Scientist: The surface this nanobody covers on Vsr, a bacterial DNA mismatch endonuclease, takes in the last helix, the tail after it and a neighboring helix end and loop.

The target sequence is: MTDIWSREKRSEVMSLIRSRGNKATELRLIDIFREFGITGWRRNHPLLGKPDFTFRHGKVVVFVDGCFWHGCPKYYRRPSSNQKFWDTKIASNRKRDRRVGRELRREGWKVVRIWQHQLVKAAGVAGRVIRALELK

The starting binder is: QGQLVESGGGLVQPGGSLRLSCADAGSTSGSVILAWYRQAPGKERELVARIIGGGIIDYADFVKGRFTISRDNAKSTLYLQMNSLKPEDTAMYYCARLTRVGAEARRYWGQGTRVTVSA

The two are predicted to dock like this:
């Protein structure tokens, strides 16, 4: 992918992408929840980090991370151009993810982070969420 | 869904083994958690082991590798292999099935099977 955008344009576009979850990945996770009897989830609940899903019963939040934007260890491929910009961006996102996780856990939330690529394995994703909901 | 029926309990000497069975746990494909609990005299019911959807298995700390939970989907049967039994394992053992978790949790129990470990 050749990046020909200005720094300001790239920053603006990335902000828009980050501010909205991928609709297909959210719908996929809703299908998984319904298939496996996982109840009580809410979308877009106003919490730090804007979790994709929140379970107020059991205090669980779920984030679905895009493999590119958050630097997935398995499928992240370093872009062919503007490597310093993208390396800095991924590192910043990872730092924010860690900070948000700490703060949410400090407030009693259980935090489940799911990579987008993991959604193909419905049973594994469901198991992680079920385990978090039934943690005691 | 059928009723949960535990079997395989009994009297055994310390160091011995027992295999508990839970028949007709309903379709195992419709359950989100299959579990064994126990309740000793004067104590609260406590988790022993569970299989969570997706194949995740959890054991209570006191198990320390002595017990193995498993299931046979073809027979709709949940098992607990109990080895190296100790007197403190004496309890009623219950099979449990959860078909929903979260805000509308649905939990089903069997009648229990008694395990007594004494010299």
């Amino acid at each position: 992918m050749t990046d020909i955008w200005s720094r300001e344009k790239r920053s603006e576009v990335m902000s828009l992408i980050r501010s909205r979850g991928n609709k297909a990945t959210e719908l996929r996770l809703i299908d998984i929840f319904r298939e496996f009897g996982i109840t009580g989830w809410r979308r877009n609940h106003p919490l730090l980090g804007k979790p994709d899903f929140t379970f107020r019963h059991g205090k669980v939040v779920v984030f679905v991370d895009g493999c590119f934007w958050h630097g997935c260890p398995k499928y992240y491929r370093r872009p062919s151009s503007n490597q310093k910009f993208w390396d800095t961006k991924i590192a910043s996102n990872r730092k924010r993810d860690r900070r948000v996780g700490r703060e949410l856990r400090r407030e009693g939330w259980k935090v489940v982070r799911i990579w987008q690529h993991q959604l193909v394995k419905a049973a594994g994703v469901a198991g992680r969420v079920i385990r978090a909901l039934e943690l005691k | 869904q059928g009723q949960l029926v535990e079997s395989g309990g009994g009297l055994v000497q310390p160091g011995g083994s027992l295999r508990l069975s839970c028949a007709d746990a309903g379709s195992t494909s419709g359950s989100v958690i299959l579990a064994w609990y126990r309740q000793a005299p004067g104590k609260e019911r406590e988790l022993v082991a569970r299989i969570i959807g997706g194949g995740i298995i959890d054991y209570a700390d006191f198990v320390k590798g002595r017990f193995t939970i498993s299931r046979d989907n073809a027979k709709s049967t949940l098992y607990l292999q109990m080895n190296s039994l100790k007197p403190e394992d004496t309890a009623m053992y219950y099979c449990a099935r959860l078909t929903r978790v979260g805000a509308e949790a649905r939990r089903y129990w069997g009648q229990g099977t008694r395990v007594t470990v004494s010299a």

What holds them together?

Colleague: All structures and outcomes here are computational estimates, and none has been measured. Numbering runs sequentially along each chain, without an antibody scheme. Binder Val32, Ile33, Ile52 and Val101 gather around target Ile130, while the CDR3 backbone hydrogen-bonds to target Gly37 and Thr39. Binder Asp58 and Arg107 form salt bridges with target Arg131 and Glu134, respectively.

Scientist: What does Val32Leu + Ile52Gln do to the binder?

Colleague: It is predicted to bind far worse, with no reliable pose. Val32 in CDR1 normally meets target Phe36 and Ile130, and Ile52 in CDR2 meets target Ile130 and Arg131. Extra bulk or a polar amide may disturb this hydrophobic fit.

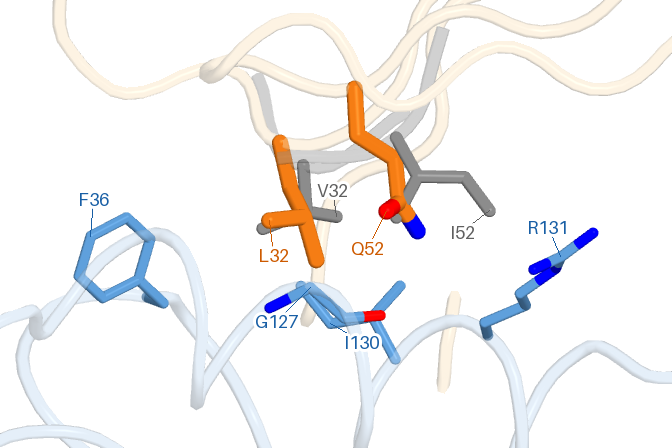
Ile52Gln + Val32Leu is laid onto the earlier pose, with old side chains gray, new ones orange and target Phe36, Ile130 and Arg131 blue. Throughout, dashed lines are the polar contacts of just the one model drawn; a bond that most other predictions lack is treated as absent in the text.

Scientist: And Ile33Val + Asp58Gln?

Colleague: That is computed to be strongly unfavorable, and the binder's placement becomes uncertain. Valine shortens a side chain resting on target Ile130 and Glu134, while glutamine removes the charge paired with target Arg131. Either could matter.

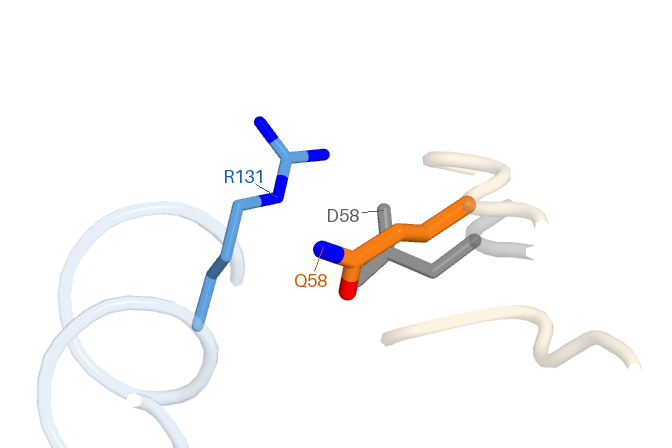
Asp58Gln is shown beside target Arg131.

Scientist: How about Gly30Ser + Leu34Val + Glu104Asp?

Colleague: This variant is predicted to bind better and becomes the best design so far. Neither CDR1 position has a steady target contact, and Asp104 keeps the glutamate's packing and backbone hydrogen bond with target Thr39. The contacts don't explain the gain.

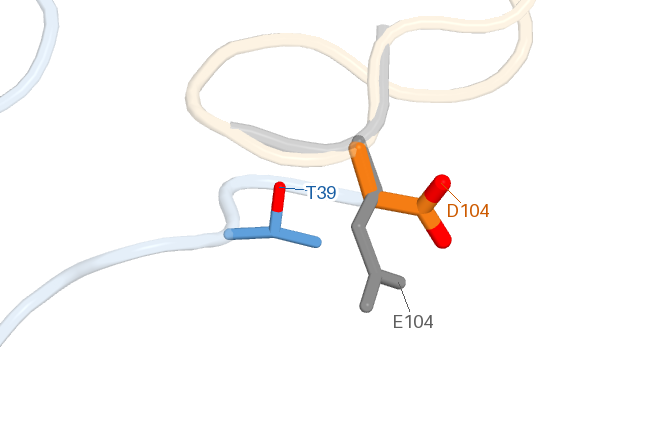
Glu104Asp is shown beside target Thr39.

Scientist: Building on that, what about Thr28Ile + Gly55Val + Thr99Ile?

Colleague: Together they are predicted to impair binding. Ile28 makes no lasting contact, Val55 only grazes target Ala123, and Ile99 loses a faint touch on target Gly37. Binder Ile52 also lets go of target Arg131, and binder Asp104 of target Thr39, suggesting an indirect cost.

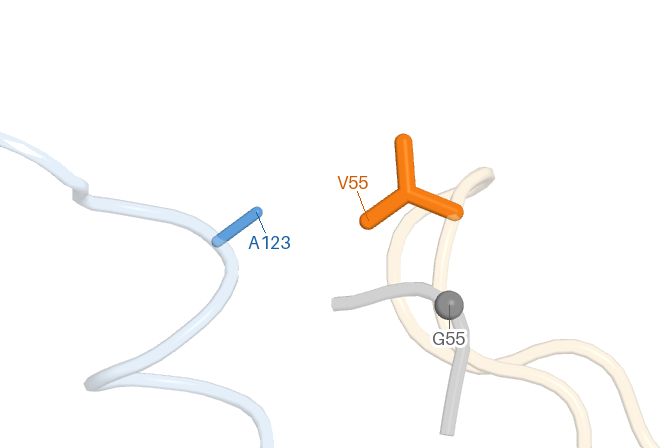
Gly55Val is shown near target Ala123.

Scientist: What happens with Ile33Met + Leu98Tyr + Ala103His?

Colleague: It is predicted to destabilize the complex. His103 reaches target His57, but Met33 trades target Ile130 and Glu134 for Leu135, and Tyr98 gives up leucine's contact with Glu134. Binder Arg50 and Val101 lose that glutamate too, which may outweigh new contacts farther along the tail.

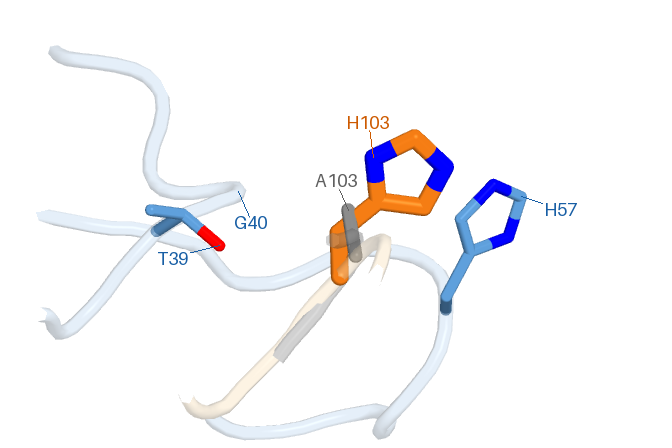
Ala103His appears with target Thr39, Gly40 and His57.

Scientist: And Asp58Glu + Val101Tyr + Gly102Ser?

Colleague: Predicted binding is much worse, and no dependable pose emerges. Val101 ordinarily nestles among target Ile38, Ile130 and Glu134 while its backbone pairs with the target loop. Tyrosine may not fit there, though the other mutations could contribute.

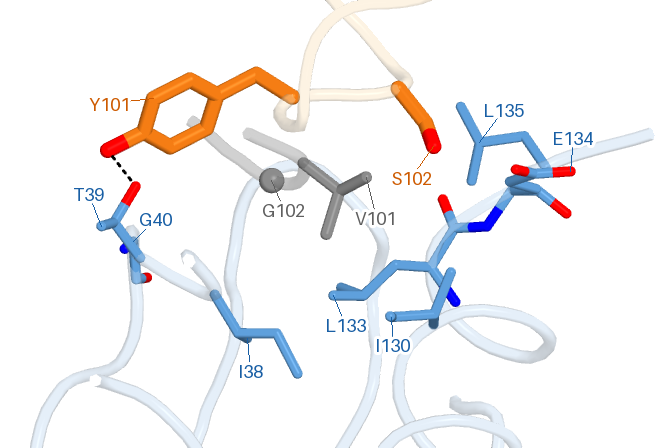
Val101Tyr + Gly102Ser appears with target Ile38, Thr39, Ile130 and Glu134.

Scientist: How does Ile33Arg + Ile52Tyr + Asp58Glu fare?

Colleague: It is computed to be highly unfavorable, leaving the arrangement unresolved. Both isoleucines lie against target Ile130, where a charge or a large ring may fit poorly. Glutamate keeps the charge facing target Arg131 but lengthens its reach.

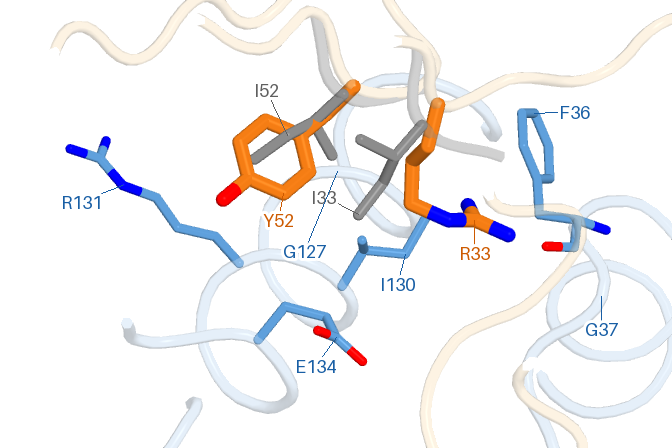
Ile52Tyr + Ile33Arg is overlaid on the earlier pose near target Ile130, Arg131 and Glu134.

Scientist: What about Val32Pro + Arg100Gly?

Colleague: The pair is predicted to impair binding severely, with no trustworthy pose. Val32 contacts target Phe36, and Arg100 brushes target Gly37 and Thr39. Proline restricts a backbone and glycine loosens it, so the binder's loops may change shape.

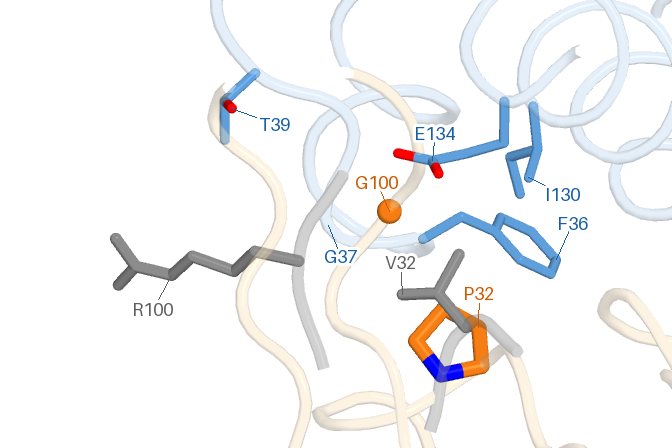
Val32Pro + Arg100Gly is overlaid on the earlier pose near target Phe36, Gly37 and Thr39.

Scientist: And Ile33Asp + Gly54Val + Asp104Tyr?

Colleague: This variant is predicted to bind far worse and cannot be placed reliably. Aspartate would put a negative charge beside target Ile130 and Glu134, a plausible mismatch with both. The other mutations add bulk near target Ala123 and Thr39.

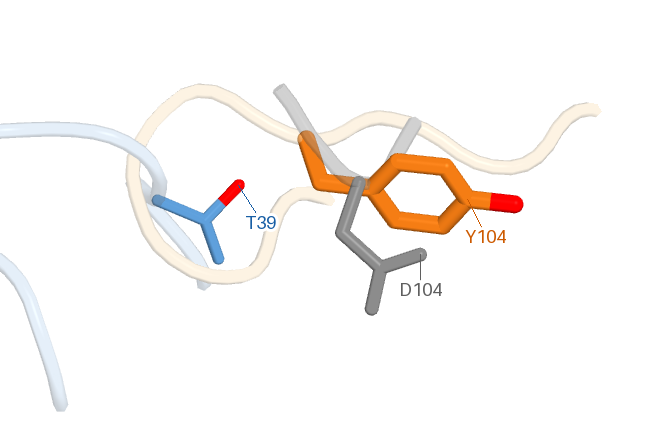
Asp104Tyr is overlaid on the earlier pose beside target Thr39.

Scientist: What does Asp58Tyr + Thr99His do?

Colleague: It is predicted to destabilize the complex greatly, leaving no clear pose. Tyrosine cannot replace the salt bridge to target Arg131, and histidine enlarges a residue that only skims target Gly37. Their effects can't be separated.

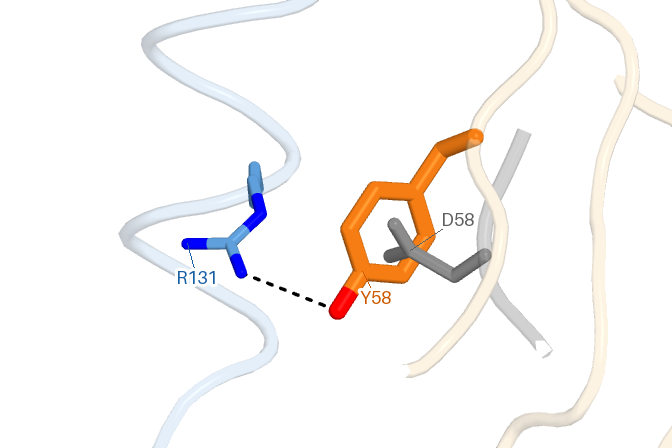
Asp58Tyr is shown beside target Arg131.

Scientist: How about Gly53Pro + Arg100Gly?

Colleague: That is computed to be unfavorable. Pro53 in CDR2 gains packing against target Phe36 and Ile130, while Gly100 keeps just a light touch on target Gly37. The pose shifts, however, and binder Ile33, Arg50 and Val101 lose target Glu134, which may explain the cost.

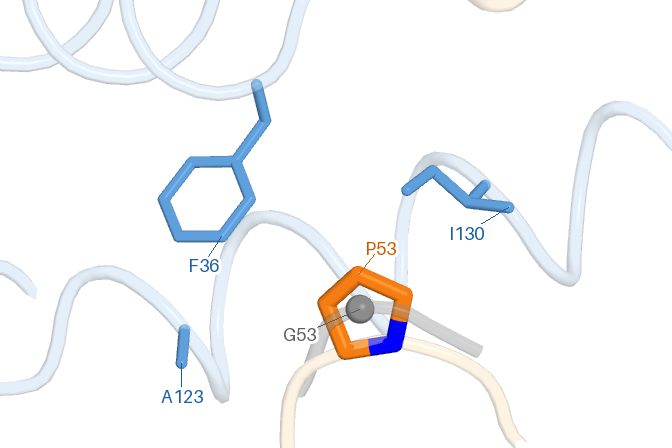
Gly53Pro appears with target Phe36, Ala123 and Ile130.

Scientist: And Gly53Leu + Ala105Gly?

Colleague: Predicted binding is about unchanged, so neither is kept. Leu53 rests on target Phe36 and Ile130, where glycine offers little, and binder position 105 has no steady contact either way. The added packing brings no evident net gain.

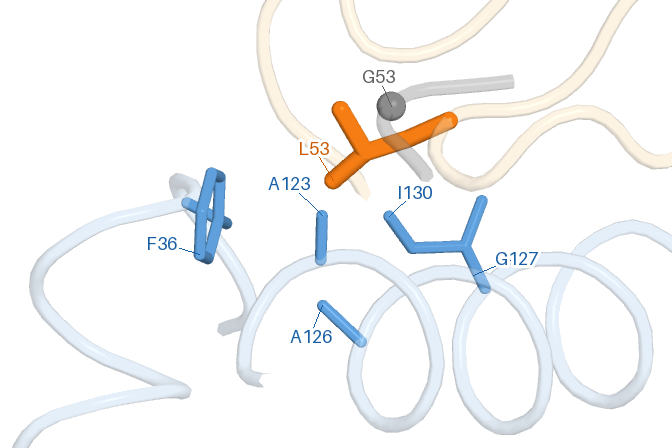
Gly53Leu appears with target Phe36, Ala123, Gly127 and Ile130.

Scientist: What about Thr28Ile + Gly53Leu?

Colleague: It is predicted to improve binding, and both mutations carry forward. Leu53 lies against target Phe36, Ala123 and Ile130, a nonpolar patch suited to it. Binder Ile56 and Asp58 gain packing with target Arg128 and Arg131, respectively. Ile28 makes no steady contact, yet the previous variant also has Leu53, so leucine alone can't take the credit.

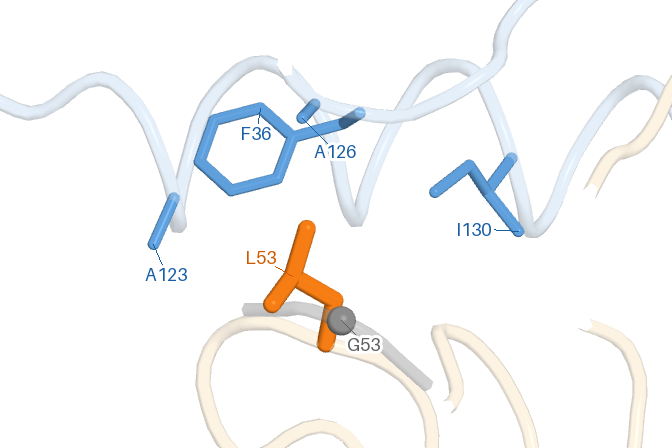
Gly53Leu appears with target Phe36, Ala123, Ala126 and Ile130.

Scientist: From there, what does Leu53Ile + Asp104Glu do?

Colleague: It is predicted to stabilize the complex, making this the best design so far. Ile53 retains only target Phe36, and Glu104 holds target Thr39 as aspartate does. Binder Leu47 and Asp58 now meet target Lys136, as does a backbone hydrogen bond from binder Tyr59. The benefit may come from this hold on the tail.

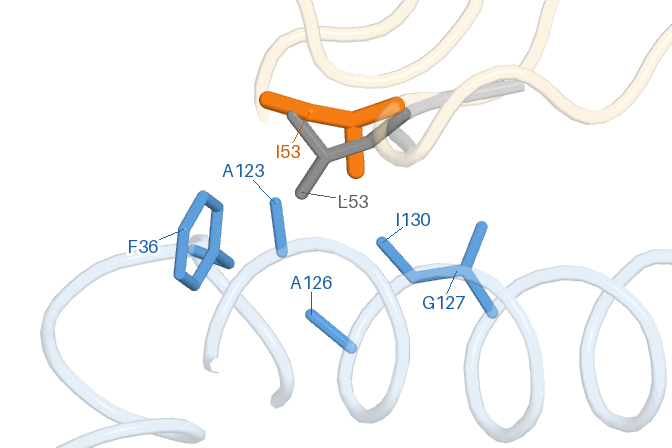
Leu53Ile appears with target Phe36, Ala123 and Ile130.

Scientist: And Ile53Leu + Ile56Tyr + Arg100Tyr?

Colleague: The variant is predicted to bind much worse, with its pose in doubt. Ile56 normally lies along target Gly127, Arg128 and Arg131, and Arg100 against target Gly37. Rings may crowd these close approaches, alongside the change at target Phe36.

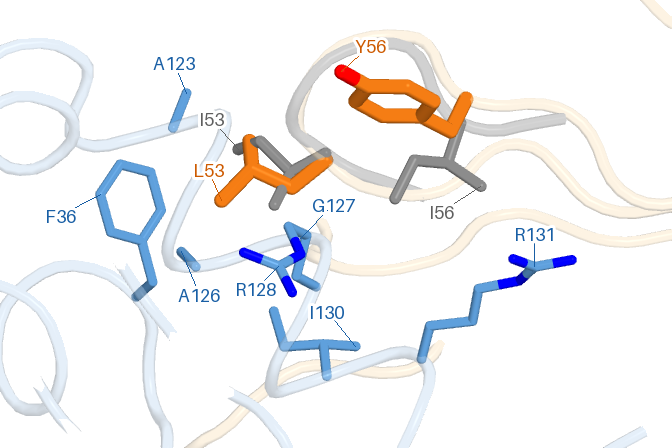
Ile56Tyr + Ile53Leu is overlaid on the earlier pose near target Phe36, Gly127, Arg128 and Arg131.

Scientist: What happens with Arg50Glu + Tyr59Ala?

Colleague: It is computed to be very unfavorable, and no convincing pose results. Reversing the charge near target Arg131 might seem helpful, but Arg50 also hydrogen-bonds to the backbone of target Glu134 and contacts Lys136. Glutamate cannot donate that bond. Tyr59 bonds to target Lys136 through its backbone, so alanine's effect may be indirect.

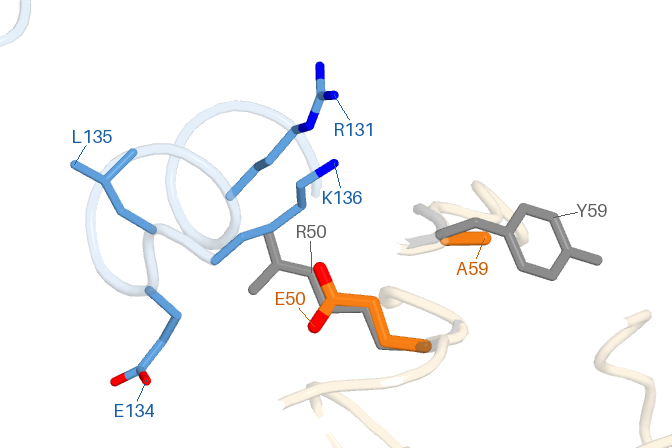
Arg50Glu + Tyr59Ala is overlaid on the earlier pose near target Arg131, Glu134 and Lys136.

Scientist: How about Ile53Leu + Thr99Leu?

Colleague: That is predicted to impair binding greatly. Leu53 adds target Ile130, and Leu99 grazes target Phe36 and Gly37 just as threonine does. Binder Val32 loses target Phe36, but these small changes hardly explain so large a drop.

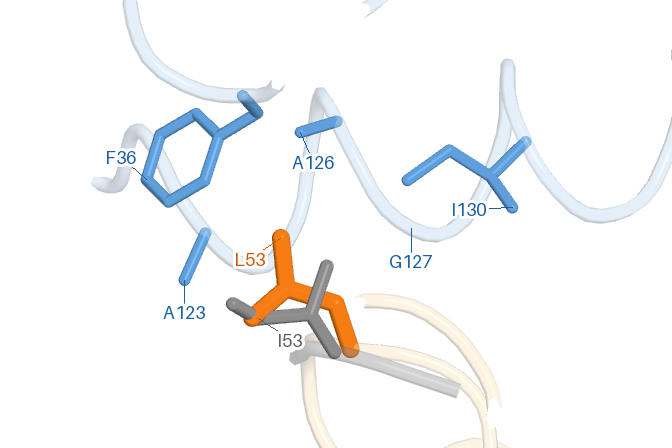
Ile53Leu appears with target Phe36, Ala123 and Ile130.

Scientist: And Ile56Tyr + Gly102Tyr?

Colleague: The pair is predicted to destabilize the complex markedly. Tyr56 trades target Arg131 for Gly124, and Tyr102 spreads over target Thr39, Gly40, Phe55, His57 and Leu133. Each adds a hydrogen bond, but binder Val101 loses its backbone pairing with target Thr39, and binder Arg100 leaves target Gly37. The bulk may pry CDR3 from the loop.

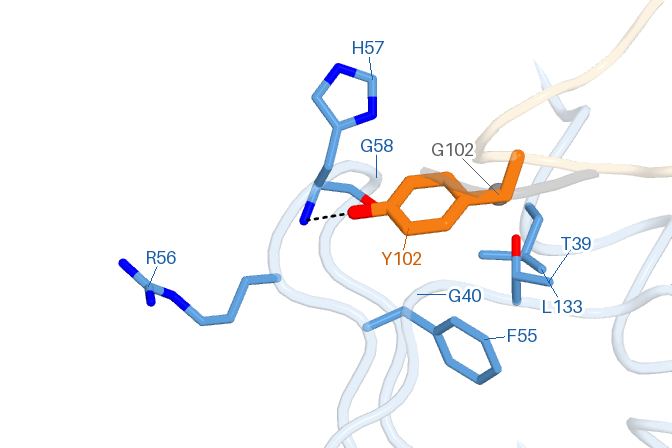
Gly102Tyr appears with target Thr39, Phe55, His57 and Leu133.

Scientist: Which design is best overall?

Colleague: The one carrying Thr28Ile + Gly30Ser + Leu34Val + Gly53Ile, with Glu104 restored. It is predicted to bind far better than the start, and its interface is modelled with confidence.

Its sequence is: QGQLVESGGGLVQPGGSLRLSCADAGSISSSVIVAWYRQAPGKERELVARIIIGGIIDYADFVKGRFTISRDNAKSTLYLQMNSLKPEDTAMYYCARLTRVGAEARRYWGQGTRVTVSA

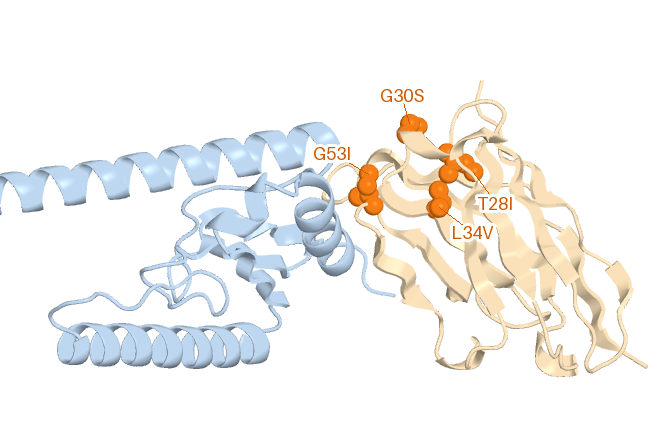
The final complex shows the target pale blue, the binder pale orange and side chains differing from the start as orange spheres.

Scientist: So what does this target want from a binder?

Colleague: The predictions favor compact, branched hydrophobic residues at binder positions 32, 33, 52, 53 and 101 around target Phe36 and Ile130, with binder Ile56 along the helix. They favor binder Asp58 opposite target Arg131, binder Arg50 and Arg107 holding target Glu134, and contact with target Lys136. The backbone of binder Val101 and Ala103 should stay paired with the target's Thr39 loop, with a small residue between them.

Because the mutations come in groups, individual preferences remain inferences. Still, the predictions argue against charges or rings in the hydrophobic cluster, tyrosine at binder positions 56 or 102, larger residues at 99, and new contacts gained at the expense of target Thr39 or Glu134.